The target was a PTS EIIA type-1 domain-containing protein from Bacillota: MFNLLGKKKQKVALFAPAKGRIMDISDVPDDVFSQKMMGDGIAIDPINDEIVAPCDGQIVLLAQTKHAIAMRCRGDLELLIHIGLDTVDLGGEGFVSYVGTGEMVCIGERLIGFDREFLESQGKSLITALVITNNDAKVEQIEKNISNTGGEVMLVTCK

The starting antibody Fv, with its heavy (HC) and light (LC) chains each numbered sequentially, was: VH: QVQLVQSGAEVKKPGASVKVSCKASGYTFTSYFISWVRQAPGQGLEWMGWIFPDVGLTSYNQKLQGRVTMTTDTSTSTAYMELRSLRSDDTAVYYCARPSEEGLTSLAYWGQGTLVTVSS VL: DIVMTQSPDSLAVSLGERATINCKSSQSLFDSLNQKNYLTWYQQKPGQPPKLLIYWASTRASGVPDRFSGSGSGTDFTLTISSLQAEDVAVYYCQSRDSTTFTFGQGTKLEIK

The predicted pose of the binder on its target:
């Protein structure tokens, strides 16, 4: 696919940040995510206890309570990974970060660990969102691979 | 009952900064965006940006050229909007607003507005 | 960015008559997954903050009189006041959402003829 100058449009592969069942972001039982207020993407119902980088990039935001992390990657895409639903309420309990804001990371590098048994004991859903927060400005199309369980979950065609 | 109560009017000189507060009550502060919208005298509404208190993530109107910073203090349920390097055309009423429960694209609850006057 | 264009810029309508305000977006506001048009209408009276009238193009907000209705889909939308009342004198704004950004139309001033 080529832009108006005849150059091939950039495609960016995003990999699963957790292991588990993948769903379209619209299927998340949380209106902020399902109405795409945070951008378009997917979510994962994880079976593991850590989040890894879905691509090479730079950490641009680590939530104070460590339940969410944002990064900038190839194609100038800005990504948000949000662990669980309403997990900000835990005040940081049950989360540990392995990285900080400003750090460069490689695909598969550990970002945040979470105590899944603790979160579940507090009644929290573990559904974890991966969304492109600057979707409107940077994304022409997303091919979502919902049937994948451990590989490429999105192929993003950049504008 | 959802309420957004803003700080009082400000008079500033060009080149200064202003920080407007918006204290929220009647709902779970971290569950909804706070948008900031301004309106120059006799002019239309201009969306400035929003902040999601859950994560501190922001989205800004690029026309403000990086002069705006939005923050929150979740312990006091207060949102802040700071506009730097003020110009005379930044004279406006500044509103904070929260979306409705059903349609998160629609701003259902508005603060009373804060007049910021920038004059030499 | 989405460009939102309202027409007319102003109109004068006699009490009890029908007022029609149009809003056009530079790109479709229809979300096929949610089956919703992300188009919002506001009313603003002098000295007051805007008031939400219509969301999802055609759904009236709570407390909004039945004389207000919204219609349209995709790029073309209409706000209709079926029988204008004196308290309807205001500026009306349409507003879109483009994922994470909001855009207002320029406004339409409604006056009594």

All structures and outcomes here came from computational prediction, not from experiment.

The first design combined HC F33->L, at a ring resting on target M37, with LC N34->D, at a residue grazing target S34 and Q35. For this pair, predicted binding was far lower than for the starting baseline. No reliable pose emerged. Leucine may have covered the methionine less well, but the mutations' effects could not be separated.

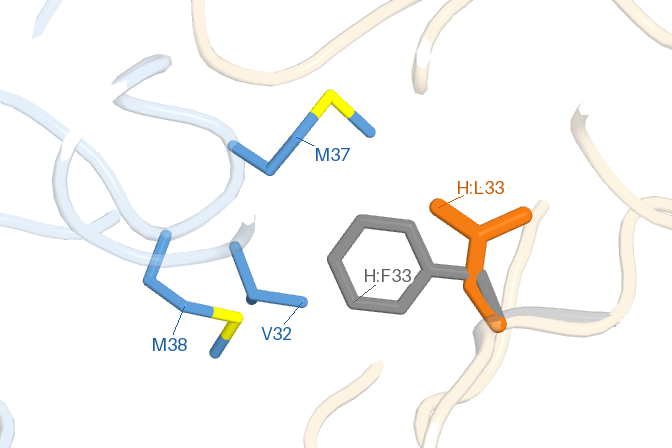
HC F33->L overlaid on the earlier pose, with the old side chain gray, the new one orange and target V32, M37 and M38 blue. Throughout, dashed lines are the polar contacts of just the one model drawn; the text follows the consensus of the predictions, so the two can differ.

HC D54->L replaced an aspartate that hydrogen-bonded to target H67 and H82 and lay against V88. The sequence containing it was predicted to bind far more loosely than the baseline. The complex could not be placed with confidence, plausibly because a leucine side chain cannot hydrogen-bond to the histidines.

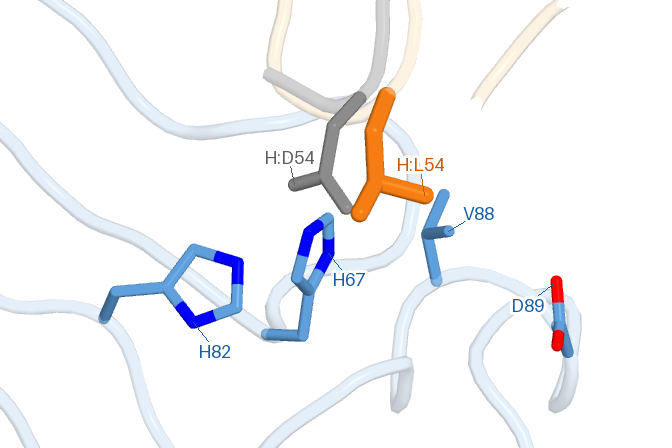
HC D54->L overlaid on the earlier pose, with target H67, H82, V88 and D89.

HC E102->K and LC Y38->R changed two neighbors of target Q35, which the glutamate engaged through a backbone hydrogen bond and the tyrosine only brushed. The variant was computed to be affinity-enhancing and became the baseline. HC K102 had no stable contact, LC R38 just reached target D136, and LC L33 met target K36, while HC L104 and LC R97 lost their hydrogen bonds to target Q35. Added positive charge may have suited this aspartate-rich site, though neither mutation could be credited alone.

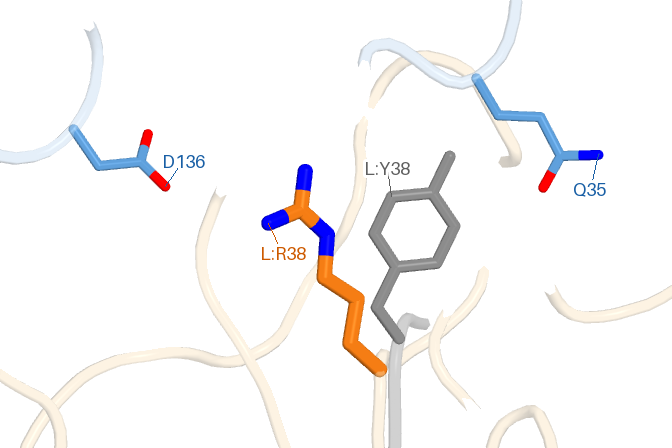
LC Y38->R, with target Q35 and D136.

LC D98->P was tried next, at an aspartate pressed against the like-charged target D136. Modelled binding rose, and the mutation joined the baseline. Proline only skimmed D136, while LC R38 and S99 gained hydrogen bonds to the backbone of target Q35 and K36, respectively. Relief of charge repulsion was the likely cause, perhaps helped by a stiffer loop.

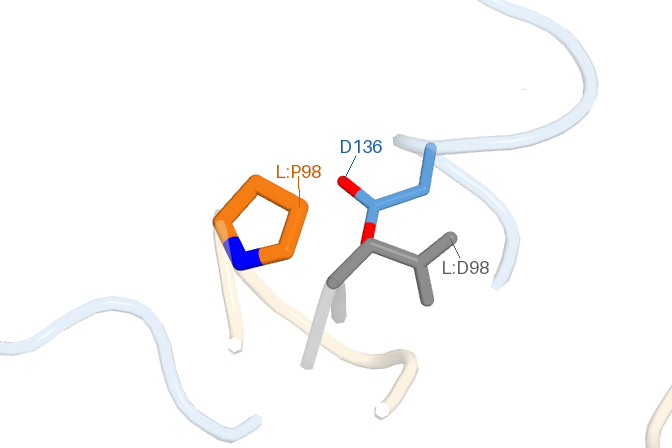
LC D98->P, with target D136.

HC V55->Y and HC L104->Y enlarged a valine touching target A68 and a leucine touching target D31, V32, Q35 and M37. For this design, expected binding was far below the baseline. No dependable pose was obtained, so crowding by either tyrosine remained a conjecture.

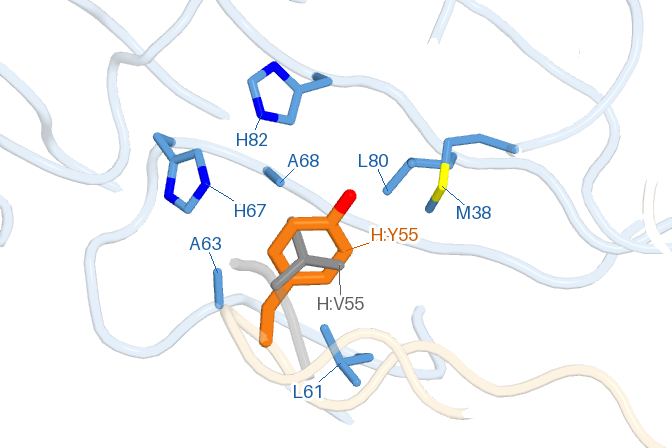
HC V55->Y, with target M38, L61, A63, H67, A68, L80 and H82.

HC L57->Q placed an amide where leucine met target L80 and T133. The resulting sequence was predicted to bind about as tightly as the baseline, which was retained. Glutamine lay against target M38 and T133, suggesting that this position could accommodate a polar group.

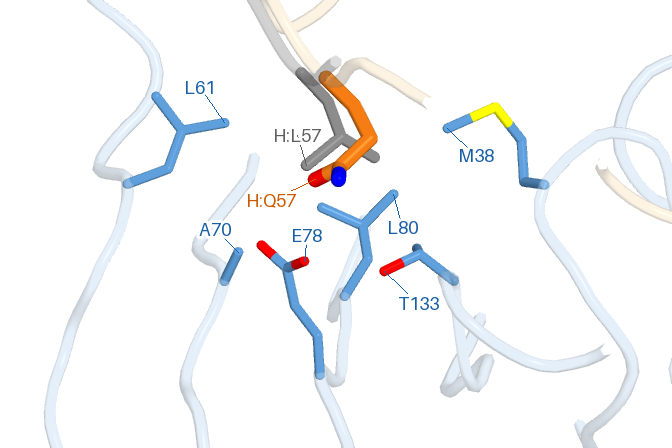
HC L57->Q, with target residues including M38, L80 and T133.

HC F52->P and HC G56->N altered CDR-H2, where the phenylalanine covered target V32 and M38 and the glycine lightly touched target L61. The variant was modelled as strongly affinity-lowering. Proline kept M38 but lost V32, asparagine remained marginal, and HC V55 left target A68. Loss of the ring or a change in loop shape from either mutation could have been responsible.

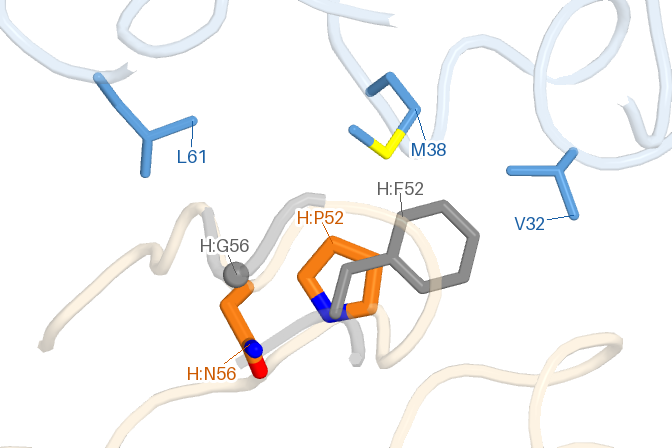
HC F52->P and HC G56->N, with target V32, M38 and L61.

HC F33->Y added a hydroxyl to the ring contacting target M37. Computed binding dropped far below the baseline. Tyrosine still met M37, although LC S99 lost its hydrogen bond to the target K36 backbone. These contacts hardly explained so large a drop; the hydroxyl may have fitted poorly in a snug, nonpolar space.

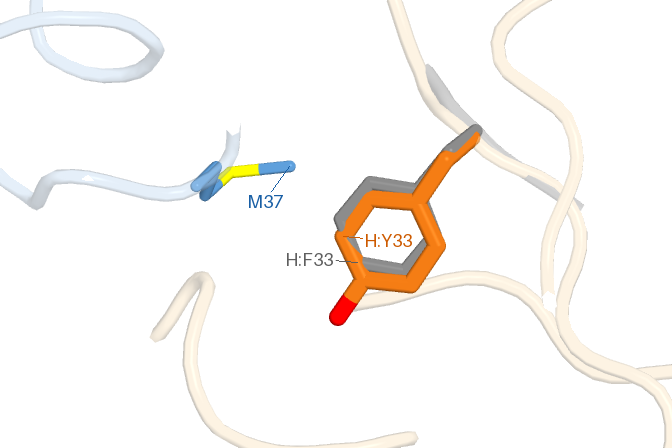
HC F33->Y, with target M37.

HC E101->G removed a CDR-H3 side chain that had no persistent target contact. For this mutation, predicted binding was far higher, and the design became the baseline. Glycine made no lasting contact either, but the interface rearranged. HC K102 now touched target V32 and formed a salt bridge with target D86, HC F33 reached target M38, and LC N34 hydrogen-bonded to target Q35. Meanwhile, HC L104 withdrew from target D31, V32 and M37. Glycine probably let the loop settle differently while removing a negative charge near an acidic surface.

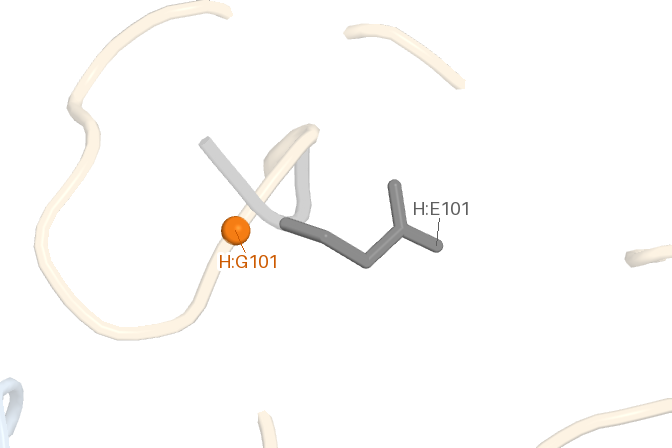
HC E101->G, with no target residue near enough to be drawn.

HC K102->G removed the lysine that engaged target V32 and D86. The sequence containing it was expected to bind more loosely than the baseline. Glycine made a backbone hydrogen bond to target D31, but HC F33 lost target M38 and LC R38 lost its hydrogen bond to target Q35. The new bond apparently could not replace the lysine's salt bridge and packing.

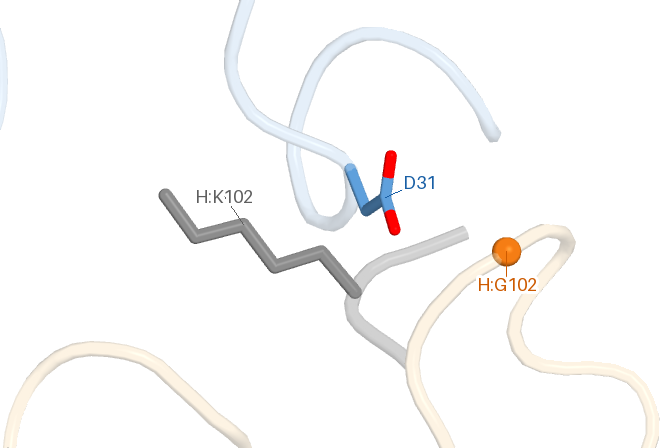
HC K102->G, with target D31 and the old binder overlaid on the new pose.

HC F33->G and LC R97->N replaced the ring spanning target M37 and M38 and an arginine at the edge of M37. The variant was predicted to be strongly affinity-lowering. Neither new residue held a contact, the pose shifted, and HC V55 lost target L80. Uncovering the methionines was a plausible cause, although the LC mutation may have contributed.

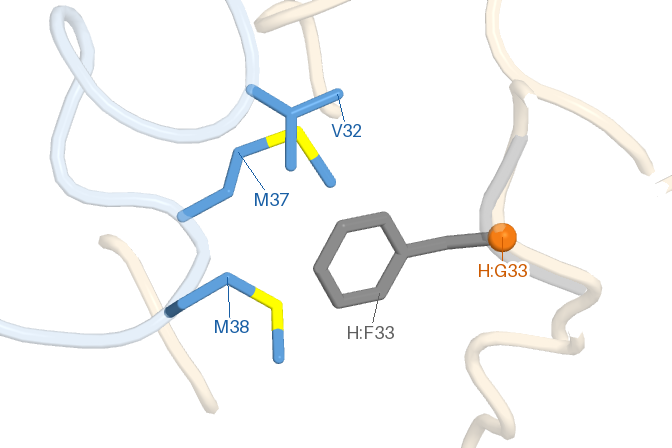
HC F33->G, with target V32, M37 and M38.

HC V55->F was tried with LC R97->I; the valine sat against target A68 and L80, and the arginine grazed target M37. Modelled binding fell steeply from the baseline. The antibody adopted a different pose, with HC F55 on target P17, A18, K19 and V52, and LC I97 near target R74. As with tyrosine, a ring at HC 55 may have been too large for the original site, but neither was tested alone.

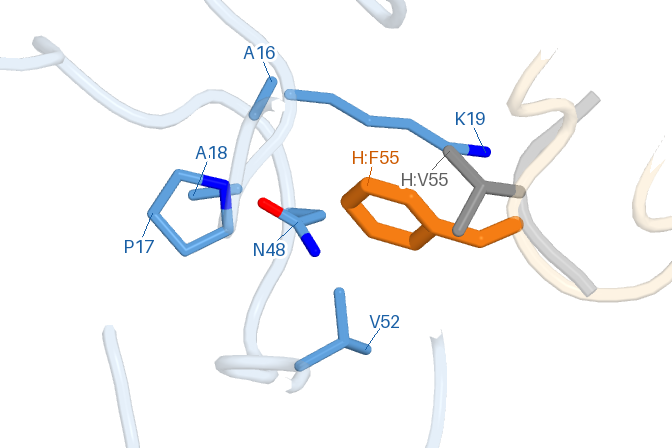
HC V55->F, with target A16, P17, A18, K19, N48 and V52 and the old binder overlaid on the new pose.

HC F52->W and HC G103->R enlarged the ring on target V32 and M38 and a glycine skirting target D31, Q35 and M37. For this pair, computed binding was far lower than the baseline. Tryptophan additionally reached target F33 and H82, while arginine only brushed target Q35. HC V55, HC K102 and LC R38 lost interactions with target L80, V32 and Q35, respectively, suggesting that bulk at one or both positions displaced other contacts.

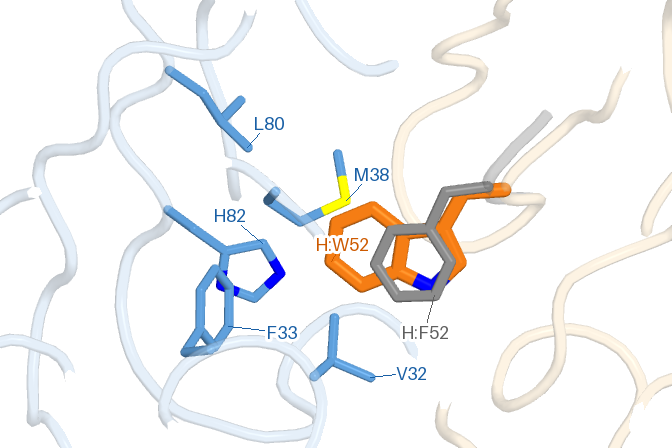
HC F52->W, with target V32, F33, M38, L80 and H82.

HC L57->F changed a leucine that now lay on target M38 and T133. This sequence was predicted to bind with essentially unchanged tightness, and the baseline stood. Phenylalanine kept both contacts, while HC W50 gained target M37 and HC V55 lost target L80. Together with the glutamine result, this implied a permissive position.

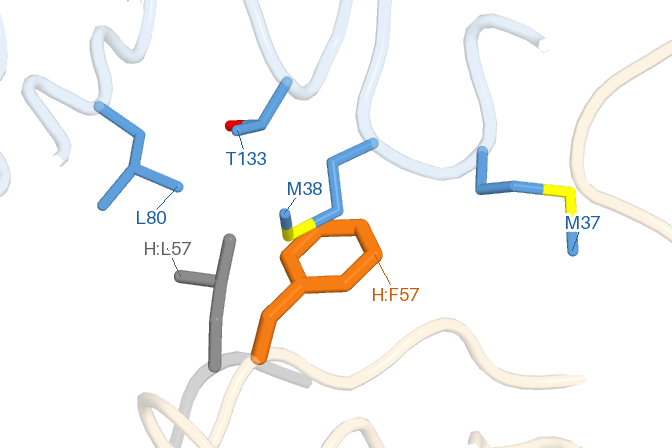
HC L57->F, with target M37, M38, L80 and T133.

HC W50->S removed a large ring adjoining target M38. The variant was modelled as affinity-preserving and was not carried forward. Serine made no consistent contact, so the tryptophan seemed dispensable, perhaps because HC F33, F52 and L57 also covered that methionine.

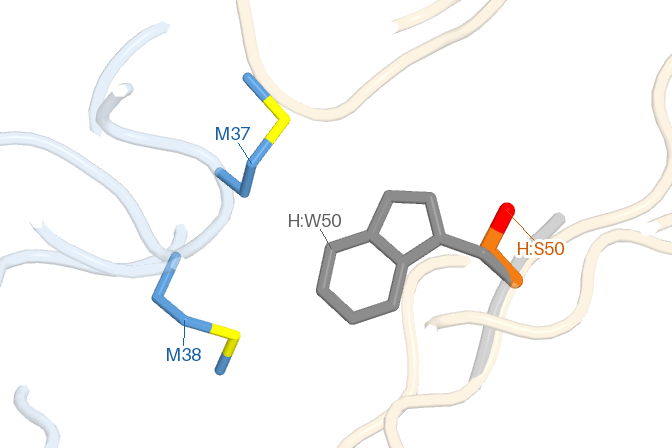
HC W50->S, with target M37 and M38.

The best design carried HC E101->G, HC E102->K, LC Y38->R and LC D98->P. It had a confidently modelled interface and far better predicted binding than the start. Its sequence was: VH: QVQLVQSGAEVKKPGASVKVSCKASGYTFTSYFISWVRQAPGQGLEWMGWIFPDVGLTSYNQKLQGRVTMTTDTSTSTAYMELRSLRSDDTAVYYCARPSGKGLTSLAYWGQGTLVTVSS VL: DIVMTQSPDSLAVSLGERATINCKSSQSLFDSLNQKNRLTWYQQKPGQPPKLLIYWASTRASGVPDRFSGSGSGTDFTLTISSLQAEDVAVYYCQSRPSTTFTFGQGTKLEIK

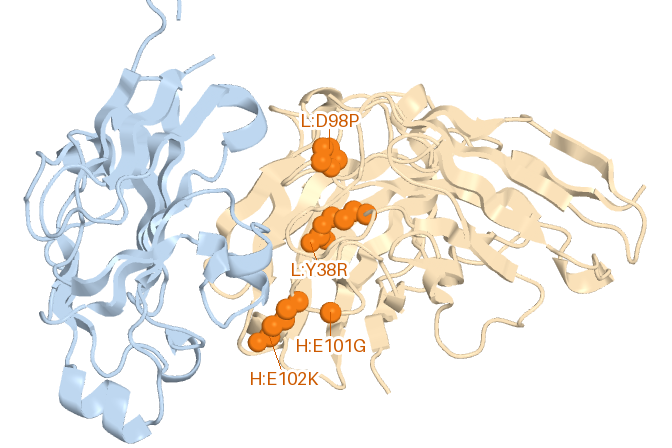
The final complex, with the target pale blue, the binder pale orange and the mutated side chains as orange spheres.

Overall, the predictions favored phenylalanines at HC 33 and 52 over the nonpolar target patch of V32, M37 and M38, a compact hydrophobic residue at HC 55 against target A68 and L80, and aspartate at HC 54 to hydrogen-bond with target H67 and H82. The evidence for HC 52 and 55 came only from paired mutations. Around this core, they favored a flexible glycine at HC 101 and a lysine at HC 102 facing target D86. Polar LC residues completed the modelled interface, with N34 and R38 hydrogen-bonding to target Q35, and LC S99 and T100 to target D136. HC 50 and 57 tolerated the substitutions tried. The predictions disfavored acidic residues at LC 98 and HC 101, even an added hydroxyl on HC F33, and designs that put extra bulk into the core.